# Designing an antibody Fv against thioredoxin

The target was thioredoxin from an Oscillospiraceae bacterium.

Target sequence: MTELTQKNYHAEVENSGIPVLIEFSANPTLPAELTEKYQDQCKFCRVDVSKQALFAKKFELVHLPTSILLHDGKIVQRISGKRSDAQWKKILNLD

Starting Fv, numbered sequentially along each chain: VH: QVQLVQSGAEVKKPGASVKVSCKASGYTFTDAFMHWVRQAPGQRLEWMGWIFPKSGFTRYSQKFQDRVTITRDTSTTTAYMELSSLRSEDTAVYYCALTYFSEDNELKDIWGQGTMVTVSS VL: DIVMTQSPDSLAVSLGERATINCKSSQSLQQLNTDENYLAWYQQKPGQPPNLLIYWGSTRASGVPDRFSGSGSGTDFTLTISSLQAEDVAVYYCHQTYTTPLTFGGGTKVEIK

The predicted pose of the binder on its target:
Amino acid sequence: MTELTQKNYHAEVENSGIPVLIEFSANPTLPAELTEKYQDQCKFCRVDVSKQALFAKKFELVHLPTSILLHDGKIVQRISGKRSDAQWKKILNLD
Amino acid sequence: QVQLVQSGAEVKKPGASVKVSCKASGYTFTDAFMHWVRQAPGQRLEWMGWIFPKSGFTRYSQKFQDRVTITRDTSTTTAYMELSSLRSEDTAVYYCALTYFSEDNELKDIWGQGTMVTVSS
Amino acid sequence: DIVMTQSPDSLAVSLGERATINCKSSQSLQQLNTDENYLAWYQQKPGQPPNLLIYWGSTRASGVPDRFSGSGSGTDFTLTISSLQAEDVAVYYCHQTYTTPLTFGGGTKVEIK
């Protein structure tokens, strides 16, 4: 998973040719199998809120963990809490 | 078991400031926002802002951002909300609330007991 | 800001009867491709903080009796108390957890008829 900072946000998120899922947490919760298997269909990124607090403000976060799904730099969904692989496949329309 | 214990009731005059404390026990300030919410008598709950205690970063409601300051002390696991330039419409019960998802992915929603702040001339 | 509108403002129901509380949000709270909605219901008794009953629209919080249920989706939500008990006399608030600023409904006071 790509760790996001202010330096790489534009390139990784706004210029992504595929959907971007950003996990906001102090500890990663996304299943490793999901992020490895589907990396060609969805770009999986992470923000450590303790280090990159300005992103928590930017995305108007309410709870943690929260994942933000973006298409072309625009927020499509907010997903709070943990999810199973099956739930993520449904949320992200993956097969 | 997580508990939030707030400081006691306060009576203030218009123009003064108030600082309410919220001590967390049984919790180590990890993956949670601590929210501050107030409720004027007979009125709905009103969100004032949050703090991420691990980093100290805050997000304020636009309504309050000129007058509210939320801070924390990690060594005592205590958060503070200070509201300045008080006026009579600031009379309310002020709550701290901690929300997070447990290891079982259940939403836990812990509220302090509330702090009554009365602003009167 | 997402506006939350509750109805009715007050409700009197006989013991053992059904109480129904409605909440409308100014925009959809539904998470796409799921049945989850970022809508919570709180119970508040006099002199007490709010107590979480329902989150994600219909998920009952731990320890909450079965008589409390949440339903609805998108912008229209309902809290139902299937058989009102004396201890259910309280004010009930809907609350959106989609984005900041967090917003609450105006409340519905439930009383015994």
């Amino acid at each position: 998973m790509t760790e996001l900072t202010q330096k790489n946000y534009h390139a990784e998120v706004e210029n992504s040719g595929i959907p971007v899922l950003i996990e906001f947490s102090a500890n990663p919760t996304l299943p490793a199998e999901l992020t490895e298997k589907y990396q060609d269909q969805c770009k999986f990124c992470r923000v450590d809120v303790s280090k990159q607090a300005l992103f928590a403000k930017k995305f108007e976060l309410v709870h943690l963990p929260t994942s933000i799904l973006l298409h072309d730099g625009k927020i499509v969904q907010r997903i709070s809490g943990k999810r199973s692989d099956a739930q993520w496949k449904k949320i992200l329309n993956l097969d | 078991q997580v508990q939030l214990v707030q400081s006691g009731a306060e009576v203030k005059k218009p123009g003064a400031s108030v600082k309410v404390s919220c001590k967390a026990s049984g919790y180590t300030f990890t993956d949670a926002f601590m929210h501050w919410v107030r409720q004027a008598p007979g009125q709905r709950l009103e969100w004032m802002g949050w703090i991420f205690p691990k980093s100290g970063f805050t997000r304020y409601s636009q309504k309050f951002q000129d007058r509210v300051t939320i801070t924390r002390d990690t060594s005592t696991t205590t958060a503070y909300m200070e509201l300045s330039s008080l006026r009579s419409e600031d009379t309310a019960v002020y709550y701290c609330a901690l929300t997070y998802f447990s290891e079982d992915n259940e939403l836990k929603d812990i509220w302090g007991q509330g702090t009554m702040v009365t602003v009167s001339s | 800001d997402i506006v939350m509108t509750q109805s009715p403002d007050s409700l009197a129901v006989s013991l053992g009867e059904r109480a129904t509380i409605n909440c409308k949000s100014s925009q959809s709270l539904q998470q796409l491709n799921t049945d989850e909605n970022y809508l919570a219901w709180y119970q508040q008794k006099p002199g007490q903080p709010p107590n979480l009953l329902i989150y994600w629209g219909s998920t009952r919080a731990s320890g909450v009796p079965d008589r409390f249920s949440g339903s609805g989706s998108g912008t229209d939500f309902t809290l139902t108390i299937s058989s009102l008990q004396a201890e259910d006399v309280a004010v009930y608030y809907c609350h959106q957890t989609y984005t900041t600023p967090l917003t609450f409904g105006g409340g519905t006071k439930v009383e015994i008829k």

All structures and effects on binding described here were predicted by computation, and none was measured.

## The heavy-chain loops around target H63

The first candidate combined VH Y100R and VH F101Y in CDR-H3, and its predicted binding was essentially unchanged. Neither tyrosine nor arginine at VH 100 kept steady contact with the target. VH F101 had rested against target H63, S80 and G81. Tyrosine exchanged H63 for P65 and added a hydrogen bond to S80, but VL N33 and VL W56 lost packing elsewhere. The starting design remained the running best.

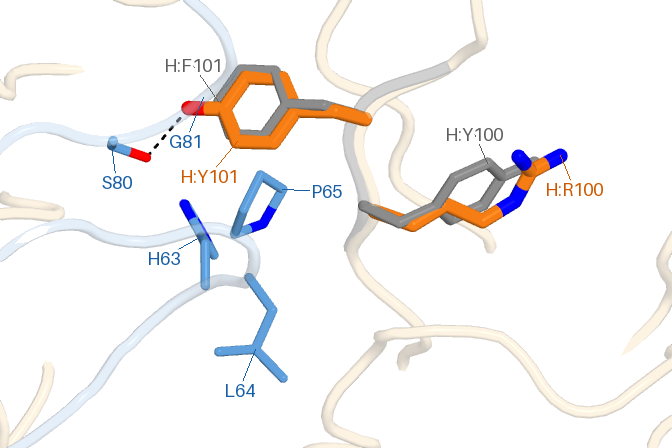
VH F101Y and VH Y100R are shown with target H63, L64, P65, S80 and G81, with old side chains in gray, new ones in orange and target residues in blue. Here and below, any dashes link polar atoms that lie close in one sampled model; the text goes by what most predictions agree on, which may be fewer bonds.

VH F33H with VL Y98D came out far behind in the prediction. VH F33, in CDR-H1, had lain along target L61, V62, H63 and L64, while VL Y98, in CDR-L3, had leaned on target R78. No reliable complex emerged, so the new contacts were unknown. Putting a polar ring against a largely hydrophobic stretch was a plausible cost, though losing the tyrosine could also have mattered.

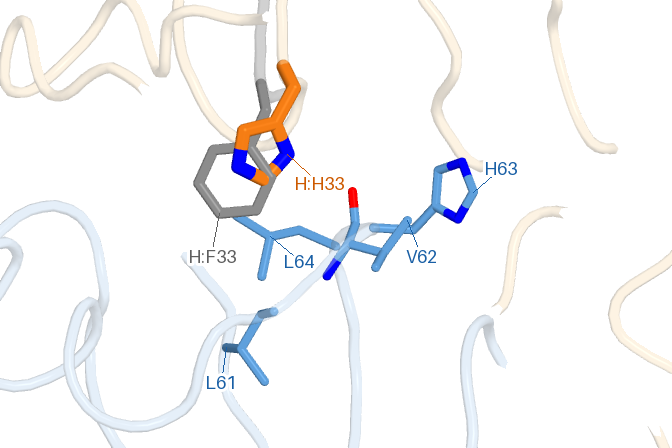
VH F33H is shown beside target L61, V62, H63 and L64.

A candidate carrying VH D31Y, VH F33N and VL L32I was predicted to diminish binding sharply. Besides removing the phenylalanine, it altered VH D31, which had hydrogen-bonded to the backbone of target A26, and VL L32, which had contacted target Q77. Again the Fv could not be placed with confidence. Replacing VH F33 was the feature shared with the previous candidate, which made it a suspect without isolating it.

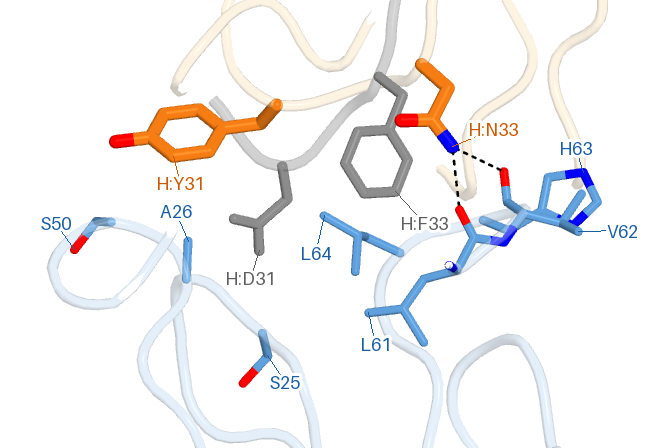
VH F33N and VH D31Y are shown with target S25, A26, S50 and L61 through L64.

VH F101Q, VL Q31E and VL L32A together came out about level with the running best in the prediction. Glutamine gave up the ring's contacts with target H63 and S80, but stayed against G81 and reached K82, hydrogen-bonding to its backbone. In CDR-L1, VL E31 met target R78 instead of I79, and the small VL A32 only grazed Q77. Gains and losses may have cancelled, and the mutations were not kept.

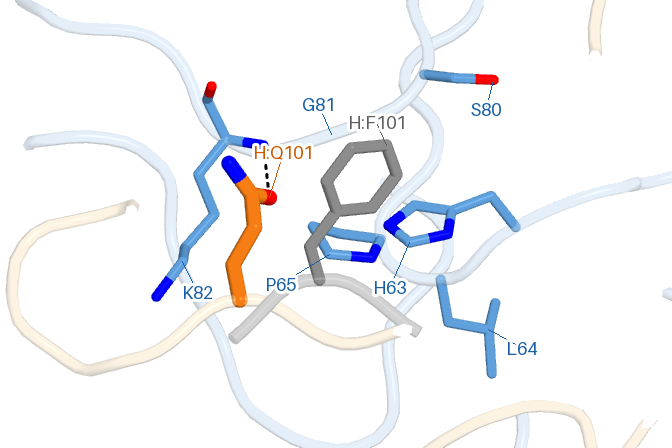
VH F101Q is shown with target H63, L64, P65, S80, G81 and K82.

Pairing VH F33G with VH W50Y put the Fv behind in the prediction. Glycine, having no side chain, made no lasting contact with target L61 through L64. In CDR-H2, tyrosine preserved the hydrogen bond from VH W50 to the backbone of target L61, but packed against L61 instead of A56. VH H35 also lost its hydrogen bond to the target V62 backbone. The result again suggested that this surface favored the phenylalanine's cover.

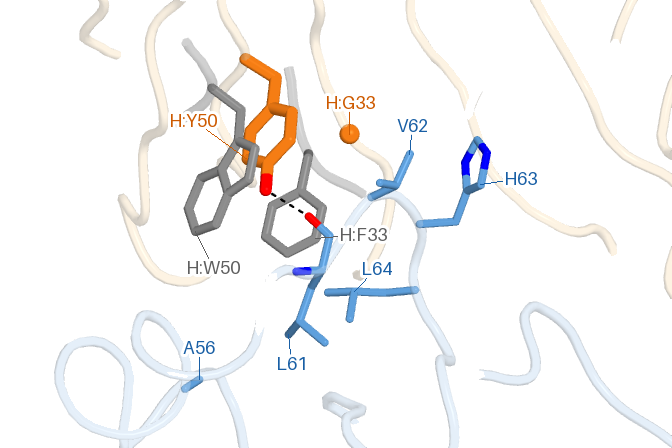
VH F33G and VH W50Y are shown with target A56 and L61 through L64.

## CDR-H2 at the target helix and VL 38 at the strand

VH F57V with VH T99S was predicted to boost binding. The phenylalanine in CDR-H2 had touched only target A53, whereas the smaller valine contacted A53, L54 and K57 on the same helix. The backbone of VH T58 gained a hydrogen bond to target K57. In CDR-H3, serine hydrogen-bonded to target H63, against which threonine had merely packed. A closer fit to the helix, the new bond to histidine or both could have explained the gain. This candidate became the running best.

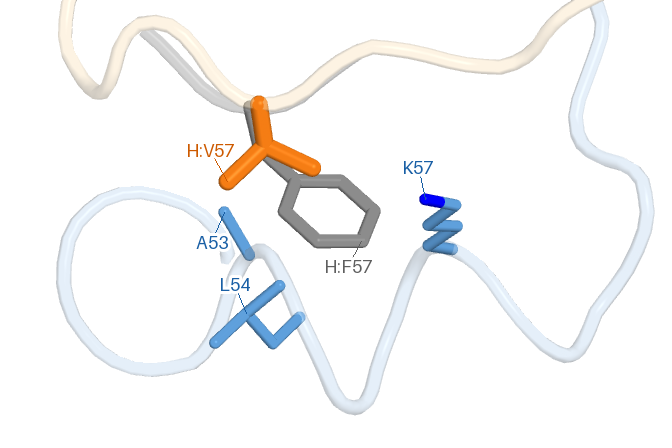
VH F57V is shown beside target A53, L54 and K57.

Adding VH K54R, VH E103P and VL Y38L brought the Fv out ahead in the prediction. Arginine settled against target S50, which lysine had scarcely reached. Proline kept the backbone hydrogen bond to target K82 and may have stiffened CDR-H3. Leucine retained packing against target R78 but lost the tyrosine's hydrogen bonds to the backbone of R78 and S80. VL Q31 gained a bond to the S80 backbone, perhaps compensating. Their separate effects were unknown, and all three mutations were carried forward.

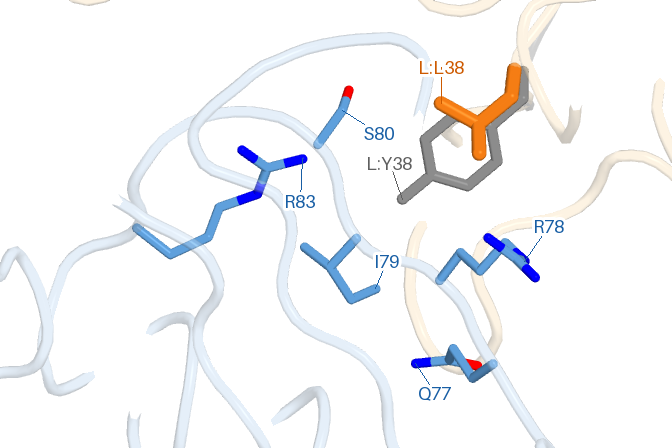
VL Y38L is shown with target Q77, R78, I79, S80 and R83.

Predicted binding hardly moved with VH F52L and VL L38E. The CDR-H2 phenylalanine had contacted target V49, S50 and L64, while leucine lay against V49 and A53. Glutamate replaced packing on target R78 with hydrogen bonds to the side chain and backbone of S80, as VL Q31 lost its own bond there. The polar contacts may simply have changed hands, and the running best stood.

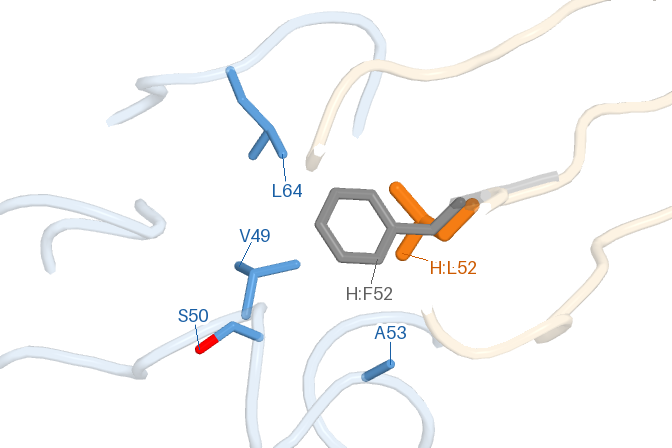
VH F52L is shown with target V49, S50, A53 and L64.

VH F52L, this time with VH R59N, came out ahead in the prediction. Leucine contacted only target A53. Asparagine stayed against target K57 but gave up the arginine's salt bridge to E60. Meanwhile, VH F33 and VH W50 both gained packing against target A56. Smaller side chains may have let these rings sit closer to the helix, and removing a positive charge beside target K57 may also have helped. The pair joined the running best, although neither mutation had been tested alone.

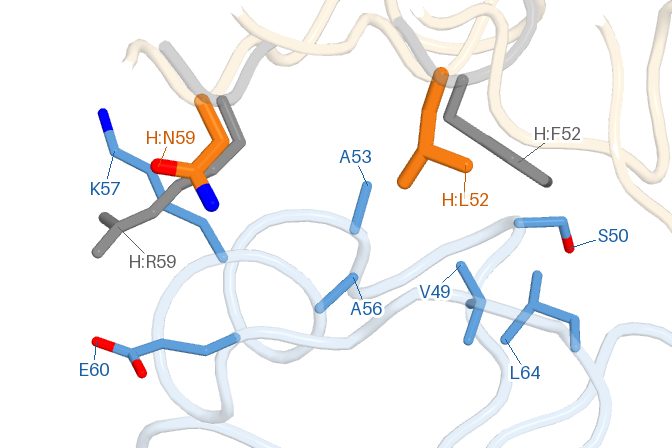
VH F52L and VH R59N are shown with target V49, S50, A53, A56, K57, E60 and L64.

The combination of VH N59S and VL L38M made no appreciable difference to predicted binding. Serine barely reached target K57, while methionine packed against target R78 as leucine had. Both positions appeared to tolerate modest changes, and neither mutation was retained.

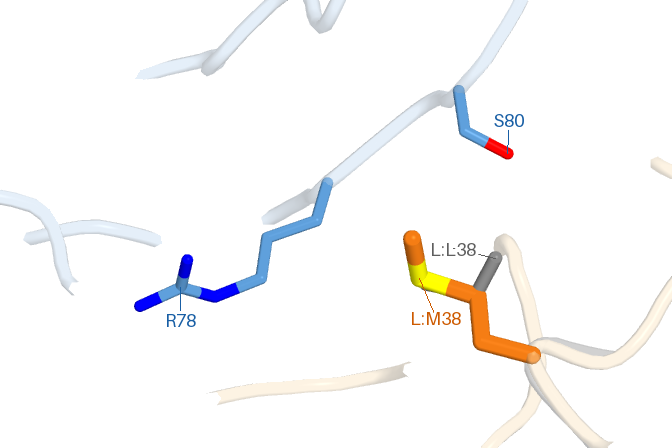
VL L38M is shown beside target R78 and S80.

## CDR-H3 and the light-chain loops

VH L52Y with VH F101N was predicted to diminish binding. Tyrosine left target A53 and recovered the contacts with V49, S50 and L64 that phenylalanine had once made. VH F101 had by now spanned target H63, P65, S80 and G81, but asparagine only brushed this region. VL W56 also lost a hydrogen bond to target S80. The short amide probably underfilled a site where the longer glutamine had made contact, though the bulk at VH 52 may have contributed.

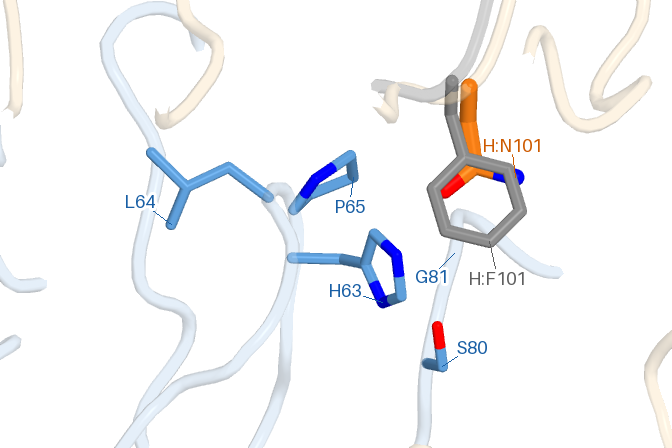
VH F101N is shown with target H63, L64, P65, S80 and G81.

With VH N59A and VL T99D, the Fv fell far behind in the prediction. Alanine made little contact with target K57, much like the serine tolerated earlier. VL T99, in CDR-L3, had hydrogen-bonded to target E60, and aspartate instead placed a negative charge beside that glutamate. Repulsion was therefore the likelier cause. A new hydrogen bond from VL T100 to target E60 did not make up the loss.

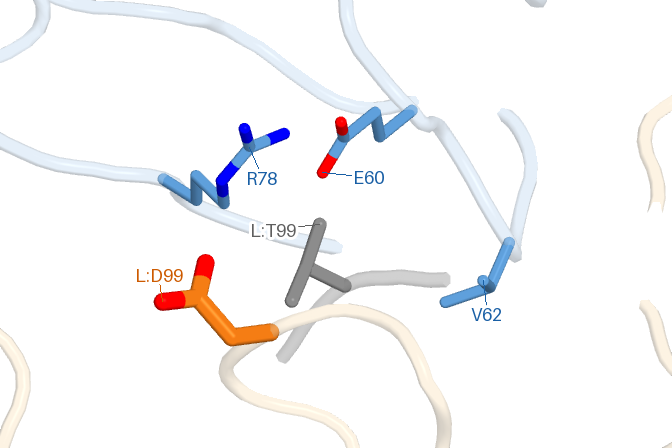
VL T99D is shown with target E60, V62 and R78.

Combining VH N105L, VL E36D and VL L38Y was predicted to diminish binding greatly. Leucine still touched target K82, but its side chain could not make the asparagine's hydrogen bond to the K82 backbone. Aspartate preserved the salt bridge to target R83, and the restored tyrosine bonded to the backbone of target R78 and I79. Farther away, VH F33 and VH W50 lost target A56, and VH F101 lost P65. The Fv may have shifted, but the contacts did not fully explain so large a drop.

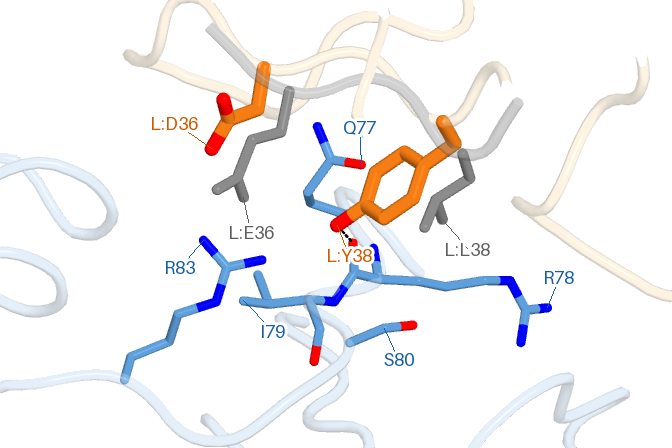
VL L38Y and VL E36D are shown with target Q77, R78, I79, S80 and R83.

VH F101L with VL L32I came out behind in the prediction. Isoleucine kept both the packing and the backbone hydrogen bond at target Q77. Leucine at VH 101 held target P65 and G81 but lost H63 and S80, and the bond from VL W56 to S80 disappeared again. This suggested that VH 101 needed reach, and that hydrophobicity alone was insufficient.

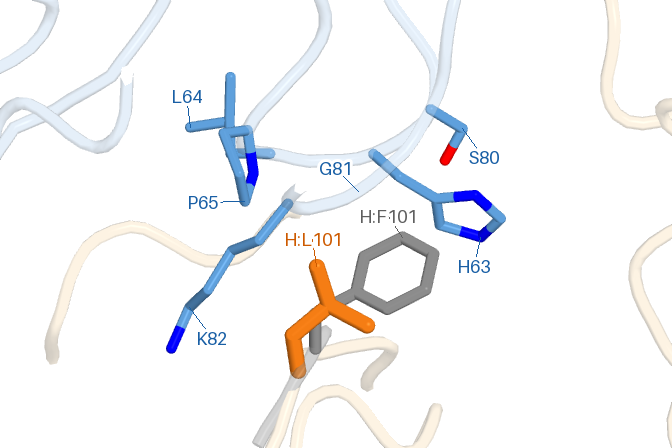
VH F101L is shown with target H63, L64, P65, S80, G81 and K82.

A large loss of binding was predicted for VH L107K with VL T100S. Leucine in CDR-H3 had packed against target H63, which lysine hardly touched. Threonine in CDR-L3 had rested on target E60 and formed a hydrogen bond with it, backbone to backbone. Serine lost both interactions and only skimmed target V62. Either a charge near the histidine or a loosened hold on E60 could have been responsible.

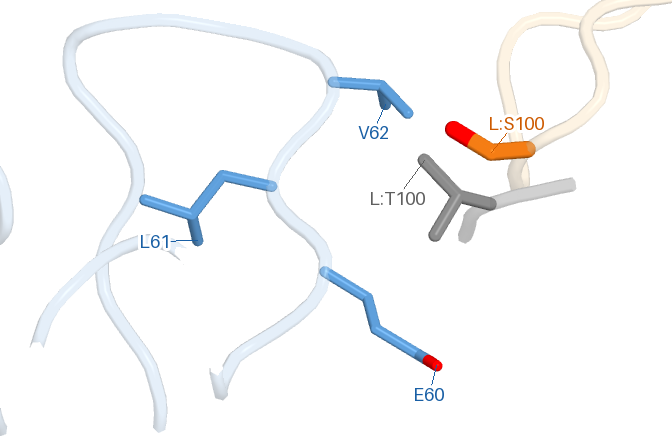
VL T100S is shown with target E60, L61 and V62.

## What the target favored

The best design carried VH F52L, K54R, F57V, R59N, T99S and E103P, together with VL Y38L. It came out far ahead of the starting Fv in the prediction, with a confidently modelled interface.

Final sequences: VH: QVQLVQSGAEVKKPGASVKVSCKASGYTFTDAFMHWVRQAPGQRLEWMGWILPRSGVTNYSQKFQDRVTITRDTSTTTAYMELSSLRSEDTAVYYCALSYFSPDNELKDIWGQGTMVTVSS VL: DIVMTQSPDSLAVSLGERATINCKSSQSLQQLNTDENLLAWYQQKPGQPPNLLIYWGSTRASGVPDRFSGSGSGTDFTLTISSLQAEDVAVYYCHQTYTTPLTFGGGTKVEIK

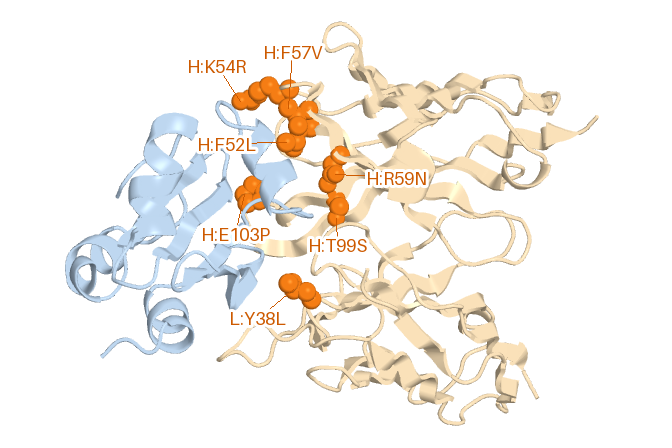
The whole final complex is shown with the target in pale blue, the Fv in pale orange and side chains that differ from the start as orange spheres.

Because mutations always came in groups, the preferences at individual positions were inferences. At target L61 through L64, the predictions favored phenylalanine at VH 33, supported by VH W50, with VH S99 and VH L107 meeting H63. VH 101 suited a side chain with enough reach, such as phenylalanine, tyrosine or glutamine. Along the helix from target A53 to K57, they favored compact residues: leucine at VH 52, valine at VH 57 and a small polar side chain at VH 59.

Around these contacts, the predictions favored neutral threonines at VL 99 and VL 100 facing target E60, a hydrogen-bonding asparagine at VH 105 for the K82 backbone, and leucine or methionine at VL 38 against R78. The salt bridge from VL E36 to target R83 remained in the best design. The changes to avoid were replacing VH F33 with a small or polar residue, shortening VH 101, placing lysine beside target H63 and bringing a negative charge up to target E60.